# Reshaping a Nanobody Interface on PhzF, One Residue at a Time

The target is the phenazine biosynthesis protein PhzF from Actinomycetes, and the binder is a nanobody. Residues are numbered sequentially along each chain as shown.

Target: MRRSLRFSQVDVFAPHAWMGNPVAVVHDADELDDVTLAALARWTNLSETTFLLRPTTEEADYRLRIFTPAGELPFAGHPTLGSAHAWLAAGGTVKGDSIVQECGIGLVPVKPACYSPQ

Starting binder: QVQLVESGGGLVQAGGSLRLSCVVSGSDLNGQMMGWYRQAPGKQRELVAAIISAGFELYVDSVKGRFTISKDNAKKTVYLQMNSLKPEDTADYFCNLKDLRPPFPSVWGQGTQVTVSS

The predicted pose of the binder on its target:
């Protein structure tokens, strides 16, 4: 059985020099192994590629793994914003008042104003 | 030496279909990530679809449900079936093959032009 995964490119505007640089987001990536995650990050040729996963705790809305071509990061702001946007656009339902992301530094709340692309 | 030759591009009316082919020489398709990128005039090259491992395919949001990537290992060919084409799909389409073994070499084809008229 073939599994078709959604891939999103989200433009995240910020006051940095990399404003307008897209973040690659792979949805429903729970079954991909670490070799595949790292290879995808190198293959996209973007600064960061992220992977949306099911959370391991009920407190989180999703789990996020963040990769650069050089390796995995436990957290990064630009990819967090892009991934939250992609998750909502794909039909994600926030459990509480704000998105709670599970990642390498623990649970990170993401405020609505932080992931609006306008 | 690995070479990729794309074909199947052309002019098509909106709503039409095209099938792109990418013939690989100098390598088999095992242990490789294979995909299609596109580049419209004045825009950056973007990922369209990829076969990333046995049983997994990626599609960018704008083409998911309309485009299908596939491969034929015996013919060493990667395909992109493009249905319900839109003027926004107009671009040069490039096949890419990336080895999953270090140093992770990447090979590009020369591209094939797809033009979708309204």
């Amino acid at each position: 059985m073939r599994r078709s995964l959604r891939f999103s490119q989200v433009d995240v505007f910020a006051p940095h020099a990399w404003m307008g640089n897209p973040v690659a987001v792979v949805h429903d990536a729970d079954e991909l192994d670490d070799v595949t995650l790292a290879a995808l990050a190198r293959w996209t040729n973007l600064s960061e590629t992220t992977f949306l996963l099911r959370p391991t705790t009920e407190e989180a809305d999703y789990r996020l793994r963040i990769f650069t071509p050089a390796g995995e990061l436990p957290f990064a702001g630009h990819p967090t914003l892009g991934s939250a946007h992609a998750w909502l656009a794909a039909g994600g339902t926030v459990k509480g008042d704000s998105i709670v992301q599970e990642c390498g530094i623990g649970l990170v709340p993401v405020k609505p104003a932080c992931y609006s692309p306008q | 030496q690995v070479q990729l030759v794309e074909s199947g591009g052309g002019l098509v009316q909106a709503g039409g279909s095209l099938r792109l082919s990418c013939v690989v020489s100098g390598s088999d398709l095992n242990g490789q990530m294979m995909g299609w990128y596109r580049q419209a005039p004045g825009k950056q090259r973007e990922l369209v679809a990829a076969i990333i491992s046995a049983g997994f395919e990626l599609y960018v949001d704008s083409v998911k449900g309309r485009f299908t990537i596939s491969k034929d290992n015996a013919k060493k060919t990667v395909y992109l079936q493009m249905n319900s084409l839109k003027p926004e799909d107009t671009a040069d389409y490039f096949c890419n093959l990336k080895d999953l073994r270090p140093p992770f070499p990447s090979v590009w084809g020369q591209g094939t032009q797809v033009t979708v008229s309204s």

Every structure and every outcome described here is computed by a structure prediction model; nothing has been measured in an assay.

## 1. Y59T

Y59T and its consequence for complex formation with the target: no difference is predicted. Position 59 lies in CDR2, on the stretch of binder backbone that pairs with the target's strand around L5 and F7. In the starting design, which serves as the first parent, Y59 rests its ring against the target's S4 while its backbone hydrogen-bonds with L5 and F7. The smaller T59 keeps both backbone partners and trades the ring contact for a hydrogen bond to S4. Nearby, I52 loses its contact with the target's T36 and K64 its contact with S4. A plausible reading is that the new polar contact offsets the lost surface. The parent stays as it was.

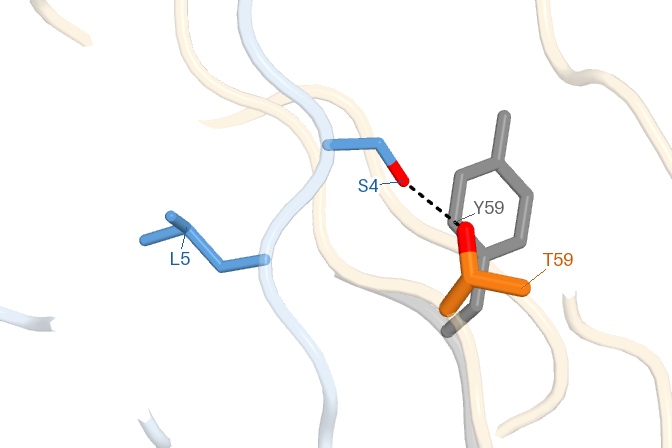
Close-up of Y59T beside the target's S4 and L5, with the old side chain in gray, the new one in orange and the target's residues in blue. Only one of the repeated predictions is pictured each time, with dashes for its possible hydrogen bonds; the discussion ignores those that don't recur across predictions.

## 2. K98Q

In the presence of K98Q, predicted binding to the target appears unaffected. K98 is a CDR3 residue whose long side chain lies along the target's W43, a large aromatic residue that many binder side chains share. Q98 is also long and polar but carries no charge, and it keeps the same contact with W43. The likely inference is that the lysine's positive charge contributes little here, since removing it changes neither the contact nor the outcome. The mutation is not carried forward.

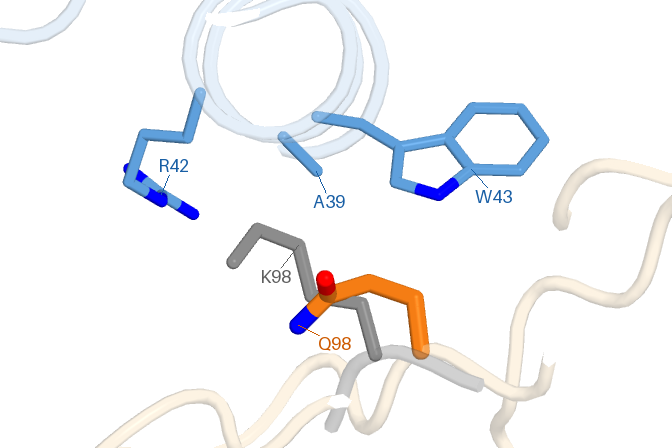
Close-up of K98Q beside the target's A39, R42 and W43.

## 3. E57Y

Change: E57Y. Predicted effect on the binder's hold on the target: neither tighter nor looser. E57, in CDR2, faces the target's R2 and forms a salt bridge with it, while its backbone hydrogen-bonds with R3 and L5. With tyrosine in its place, the backbone pairing survives and the salt bridge gives way to a hydrogen bond from Y57 to R2. R2 also gains hydrogen bonds from the side of Y59 and from the backbone of I69. Against that, I52 no longer touches T36 and F56 no longer touches L5. The new polar contacts probably make up for the lost charge pair. The parent is unchanged.

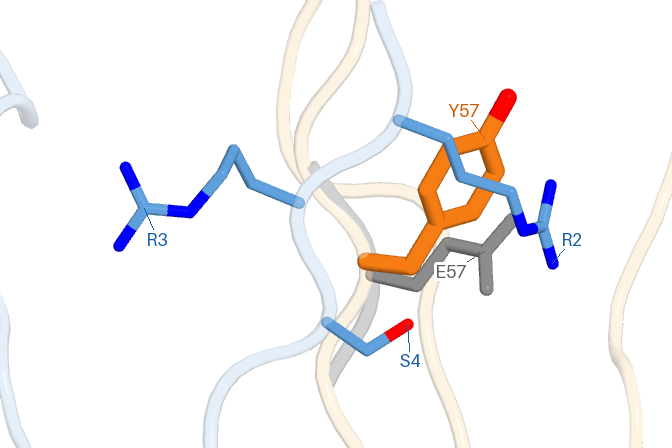
Close-up of E57Y beside the target's R2, R3 and S4.

## 4. G35A

In the event of G35A, affinity for the target will probably stay put. G35 sits in CDR1 and, having no side chain, only grazes the target's W43. Alanine adds a single methyl group, which now makes proper contact with that tryptophan. More nonpolar contact with an aromatic ring is usually welcome, but one methyl group is a small addition, which may be why the prediction does not move. Glycine remains at position 35 in the parent.

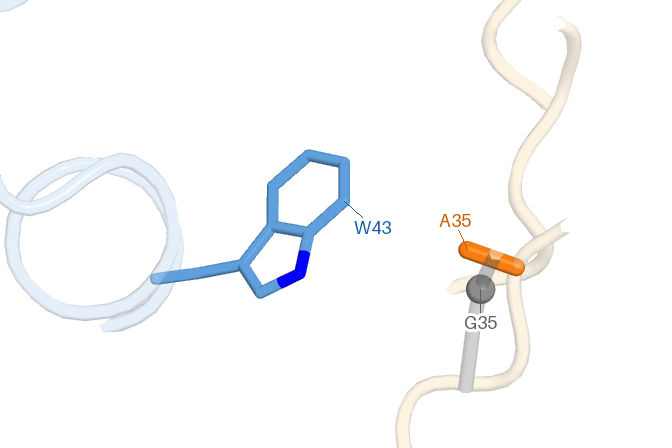
Close-up of G35A beside the target's W43.

## 5. F104W

Against the parent, F104W is predicted to leave the binder unchanged. F104 belongs to CDR3, and its ring lies against the target's R42, an arrangement that suits both partners because a flat aromatic face can sit well beside a positively charged side chain. W104 is larger but still aromatic, and it meets the same single residue. Swapping one aromatic for another probably preserves the chemistry that matters. The parent keeps F104.

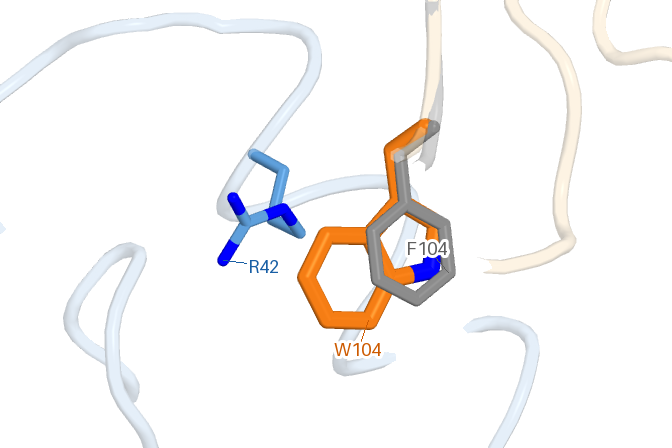
Close-up of F104W beside the target's R42.

## 6. G35Y

By the model's reckoning, the G35Y variant is a weaker binder than the parent. This is the CDR1 position where alanine was tried above, next to the target's W43. Tyrosine puts a full ring against W43, and elsewhere S53 picks up a hydrogen bond to T36. The cost falls on the neighbors: A50 loses its contact with W43, and N96 loses its hydrogen bond to the same residue. The likely problem is size, with the bulky side chain displacing contacts that the smaller glycine and alanine leave room for. The parent keeps G35.

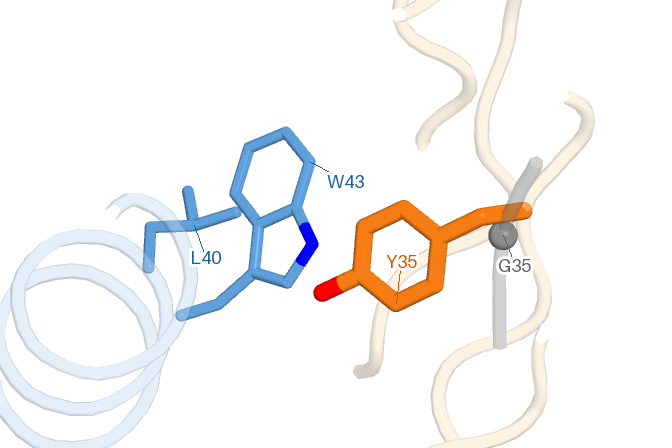
Close-up of G35Y beside the target's L40 and W43.

## 7. L58F

L58F and its consequence for complex formation with the target: a large loss is predicted. L58, in CDR2, is a nonpolar side chain set among the target's L5, F7 and L40, all nonpolar themselves. Phenylalanine is nonpolar too, so the general character of the site is respected, yet the model no longer places the binder on the target with any confidence. That leaves no reliable contacts to compare. A reasonable inference is that the spot is too snug for a rigid ring that is larger than leucine. The parent keeps L58.

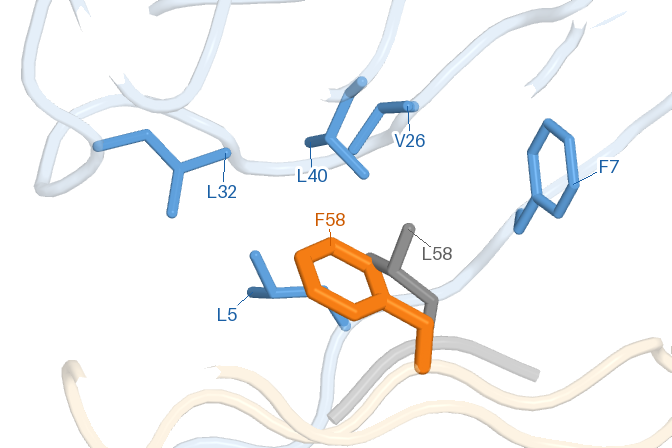
Close-up of L58F beside the target's L5, F7, V26, L32 and L40.

## 8. M33V

In the presence of M33V, predicted binding to the target appears diminished. M33 is a CDR1 residue that reaches three of the target's helix residues, A39, L40 and W43. Valine is nonpolar as well, but shorter, and it touches only A39 and W43. L100 in CDR3 gains a contact with A39, which does not rescue the prediction. The shorter side chain probably gives up nonpolar contact that methionine supplies. M33 stays in the parent.

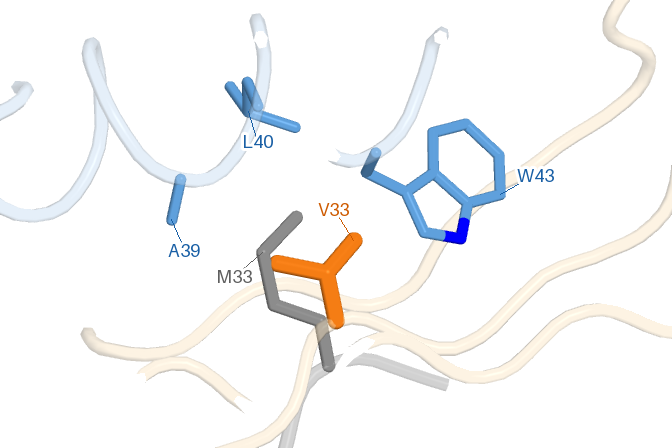
Close-up of M33V beside the target's A39, L40 and W43.

## 9. G55D

Change: G55D. Predicted effect on the binder's hold on the target: tighter. G55 is in CDR2, where its backbone hydrogen-bonds with the backbone of the target's R3. D55 keeps that pairing. Around it, I51 now rests against R2 and E57 touches S4. No direct contact between the new carboxylate and an arginine appears, but the target is rich in positive charge here, with R2 and R3 close by, so a negative charge may well be favorable at this spot. The mutation is carried forward, and the parent now has D55.

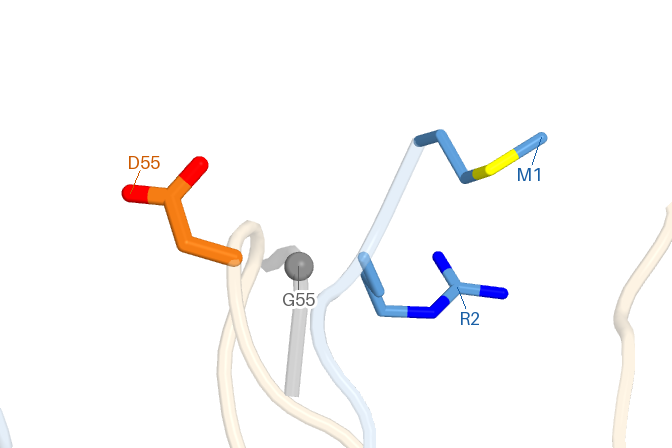
Close-up of G55D beside the target's M1 and R2.

## 10. M33I

In the event of M33I, affinity for the target will probably decrease. The parent's M33 lies against A39, L40 and W43, and I33 touches all three as well, so the list of contacts does not explain the decline. One difference in the side chains may: isoleucine, like the valine tried earlier, branches next to the backbone, whereas methionine is unbranched and more flexible. The parent keeps M33 alongside D55.

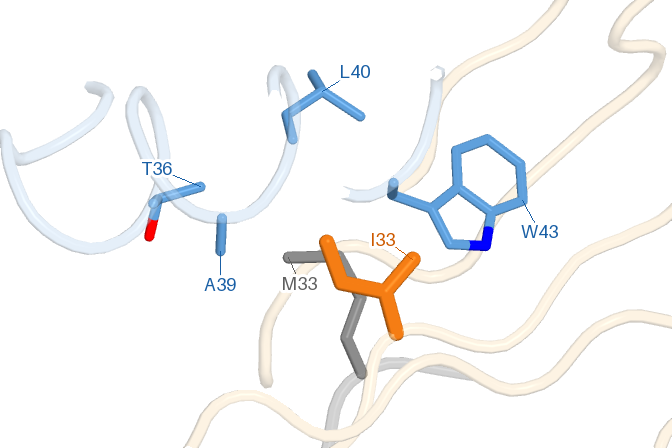
Close-up of M33I beside the target's T36, A39, L40 and W43.

## 11. F104D

Against the parent, F104D is predicted to leave the binder unchanged. In CDR3, F104 offers its ring to the target's R42. Aspartate replaces that with a salt bridge, while still touching the same residue, and the backbone of L100 adds a hydrogen bond to R42. On paper this looks like a richer set of contacts, yet the prediction does not improve. Perhaps the new charge pair merely balances the loss of the aromatic surface. F104 remains in the parent.

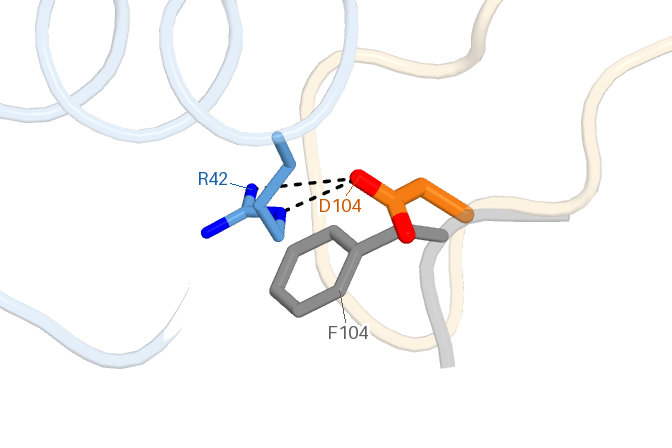
Close-up of F104D beside the target's R42.

## 12. N96T

By the model's reckoning, the N96T variant is a stronger binder than the parent. N96 sits in CDR3, where it both hydrogen-bonds to the target's W43 and lies against it. T96 does exactly the same two things, so the contacts do not account for the gain. Threonine does pair a hydroxyl with a methyl group, and that mix of polar and nonpolar character may suit a tryptophan better than asparagine's wholly polar amide. The mutation is carried forward, giving a parent with D55 and T96.

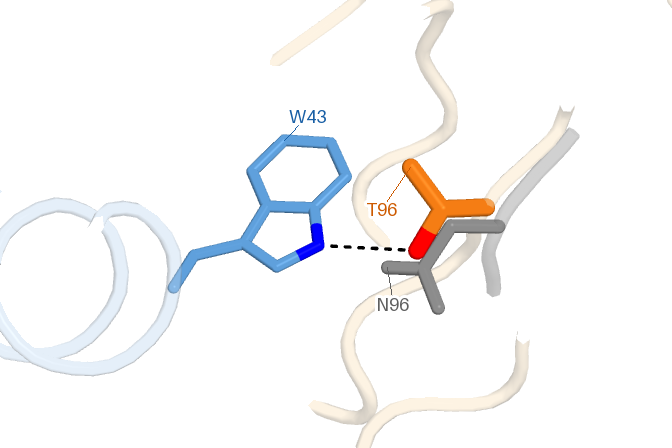
Close-up of N96T beside the target's W43.

## 13. L100M

L100M and its consequence for complex formation with the target: no difference is predicted. L100, in CDR3, only skims the target's V35 and A39. Methionine, also nonpolar but longer and more flexible, settles against both. The extra contact is of a sensible kind, nonpolar against nonpolar, but it is probably too modest to shift the prediction. L100 stays in the parent.

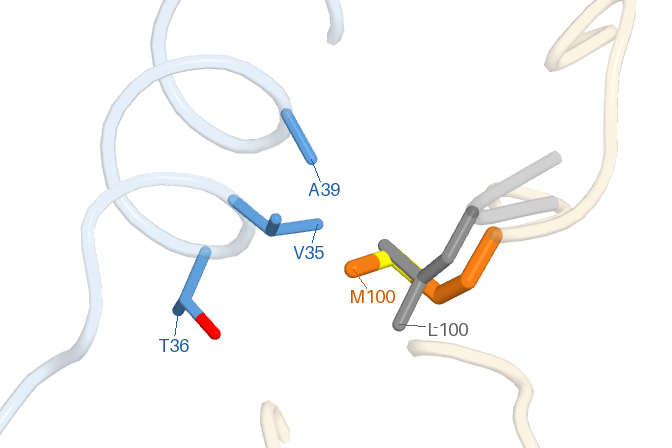
Close-up of L100M beside the target's V35, T36 and A39.

## 14. S106T

In the presence of S106T, predicted binding to the target appears unaffected. S106 is near the end of CDR3 and has only a glancing contact with the target's W43. Threonine keeps the hydroxyl, adds a methyl group and touches W43 just as lightly. Farther away, the backbone of R45 in the framework gains a hydrogen bond to the target's Q9. The two side chains are close relatives, which fits the lack of change. The parent keeps S106.

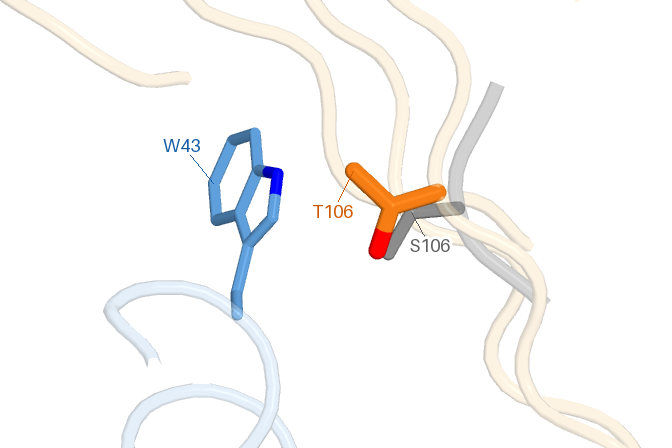
Close-up of S106T beside the target's W43.

## 15. S106G

Change: S106G. Predicted effect on the binder's hold on the target: looser. At the same CDR3 position, glycine removes the side chain altogether, and the light touch on the target's W43 disappears with it. So slight a contact seems a thin explanation by itself. Glycine also makes a backbone more flexible, so a less settled loop may contribute. S106 remains in the parent.

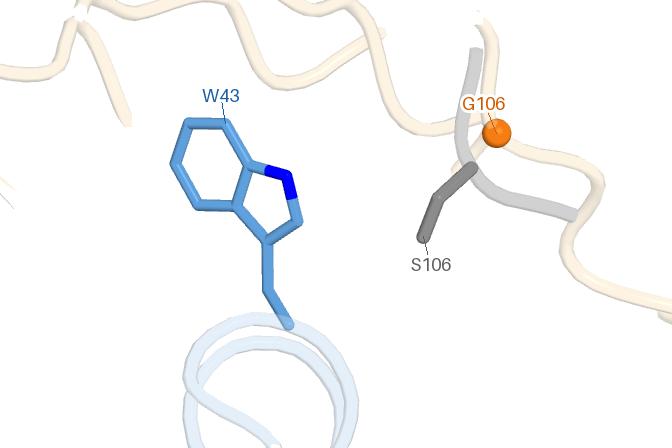
Close-up of S106G beside the target's W43.

## 16. D55E

In the event of D55E, affinity for the target will probably stay put. The parent's D55, in CDR2, pairs backbone to backbone with the target's R3, and E55 does the same. Glutamate carries the same negative charge on a side chain one carbon longer. That the prediction holds steady suggests charge matters more here than exact length. The parent keeps D55.

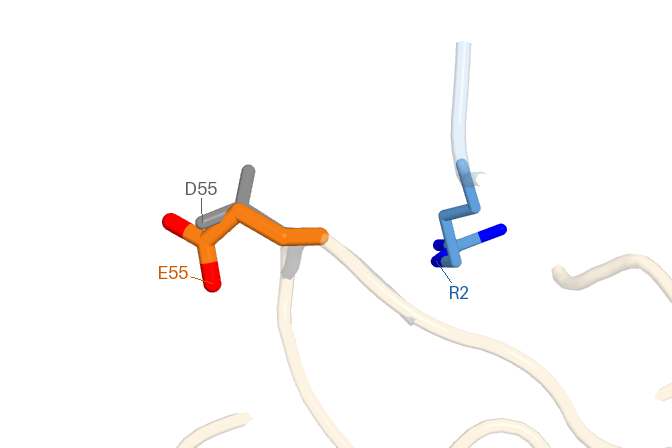
Close-up of D55E beside the target's R2.

## 17. Y59R

Against the parent, Y59R is predicted to leave the binder a better one. Y59, in CDR2, touches the target's S4 and pairs through its backbone with L5 and F7. R59 retains the backbone pairing, hydrogen-bonds to S4 and lies along R6, although two positive charges so close together would normally repel. There are losses too: I52 leaves T36, and D61 gives up its hydrogen bonds to F7 and S8. The contacts therefore do not clearly explain the gain. The S4 hydrogen bond is unlikely to suffice, since T59 formed one without any predicted benefit. The mutation is carried forward, and the parent now has D55, R59 and T96.

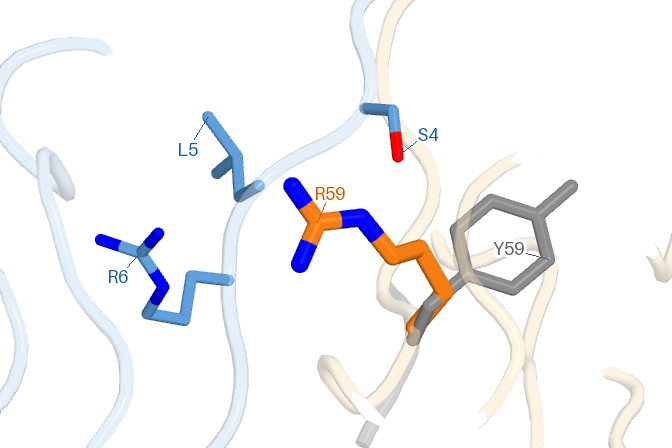
Close-up of Y59R beside the target's S4, L5 and R6.

## 18. D55E

By the model's reckoning, the D55E variant is as good a binder as the parent. This is the same exchange as before, now made with R59 in place of Y59. Once more, the backbone pairing with the target's R3 is all that is seen at position 55, and it is kept. The two acidic side chains appear interchangeable in either setting, probably because they share a charge. D55 stays.

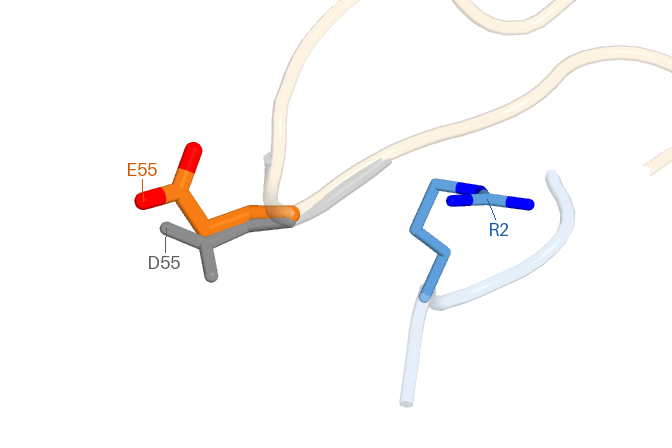
Close-up of D55E beside the target's R2, in the parent that carries R59.

## 19. L100M

L100M and its consequence for complex formation with the target: again, no difference is predicted. In this parent, L100 of CDR3 only brushes the target's A39, and M100 makes fuller contact with it. As in the earlier background, a little more nonpolar contact at this spot seems too small a change to matter. The parent keeps L100.

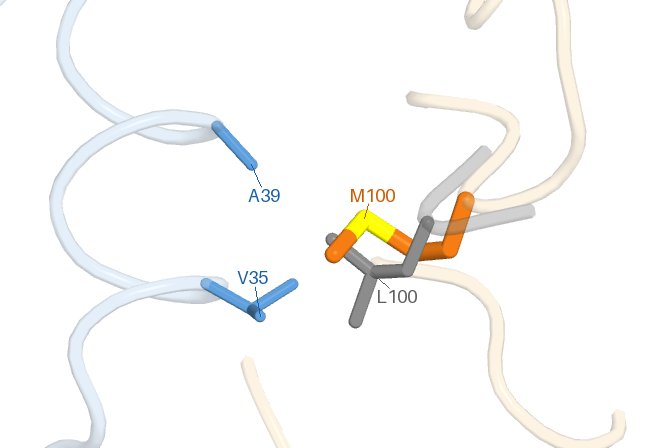
Close-up of L100M beside the target's V35 and A39, in the parent that carries R59.

## The final design

The overall best is the parent that carries G55D, N96T and Y59R together. It is predicted to be a far better binder than the starting design, and the model is confident of its interface.

Final binder: QVQLVESGGGLVQAGGSLRLSCVVSGSDLNGQMMGWYRQAPGKQRELVAAIISADFELRVDSVKGRFTISKDNAKKTVYLQMNSLKPEDTADYFCTLKDLRPPFPSVWGQGTQVTVSS

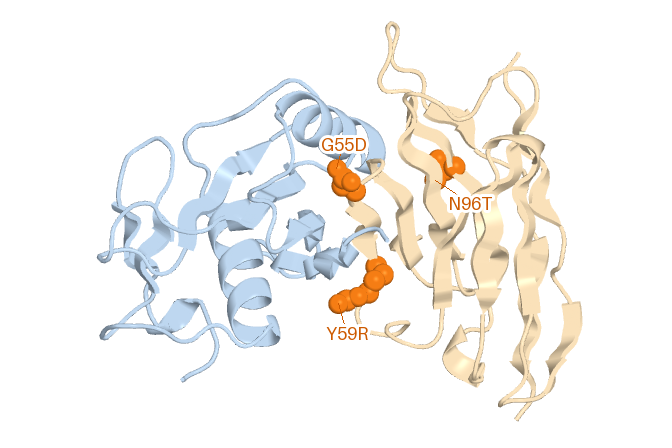
The whole final complex, with the target in pale blue, the binder in pale orange and the side chains that differ from the start shown as orange spheres.

## What this target wants from a binder

The predictions favor a binder that meets two surfaces of the target at once: the strand running from R2 to F7, and the helix that presents A39, L40 and W43.

Along the strand, CDR2 does most of the work through backbone pairing, and its side chains tune the result. Position 55 favors an acidic residue over glycine, and aspartate and glutamate serve equally well. Position 59 favors arginine, while tyrosine and threonine are level with each other behind it; the reason remains open, because arginine sits near the target's own R6. Position 57 tolerates either glutamate or tyrosine, both of which can engage R2. Position 58 favors leucine among its nonpolar neighbors, and the one larger ring tried there is predicted to be very costly.

Against the helix, W43 is the center of attention. Position 33 favors methionine over the branched valine and isoleucine. Position 35 should stay small: glycine and alanine are equivalent, but tyrosine disturbs its neighbors. Position 96 favors threonine over asparagine, though both make the same contacts. Position 106 accepts serine or threonine but not glycine.

Other CDR3 positions are forgiving. Position 98 takes lysine or glutamine, position 100 leucine or methionine, and position 104 phenylalanine, tryptophan or aspartate, with no predicted change.

The things to avoid, then, are bulk at positions 35 and 58, branched side chains at 33, and glycine at 106. A broader caution also follows: an added contact, even a salt bridge, does not guarantee a better prediction, and an unchanged list of contacts does not guarantee an unchanged one.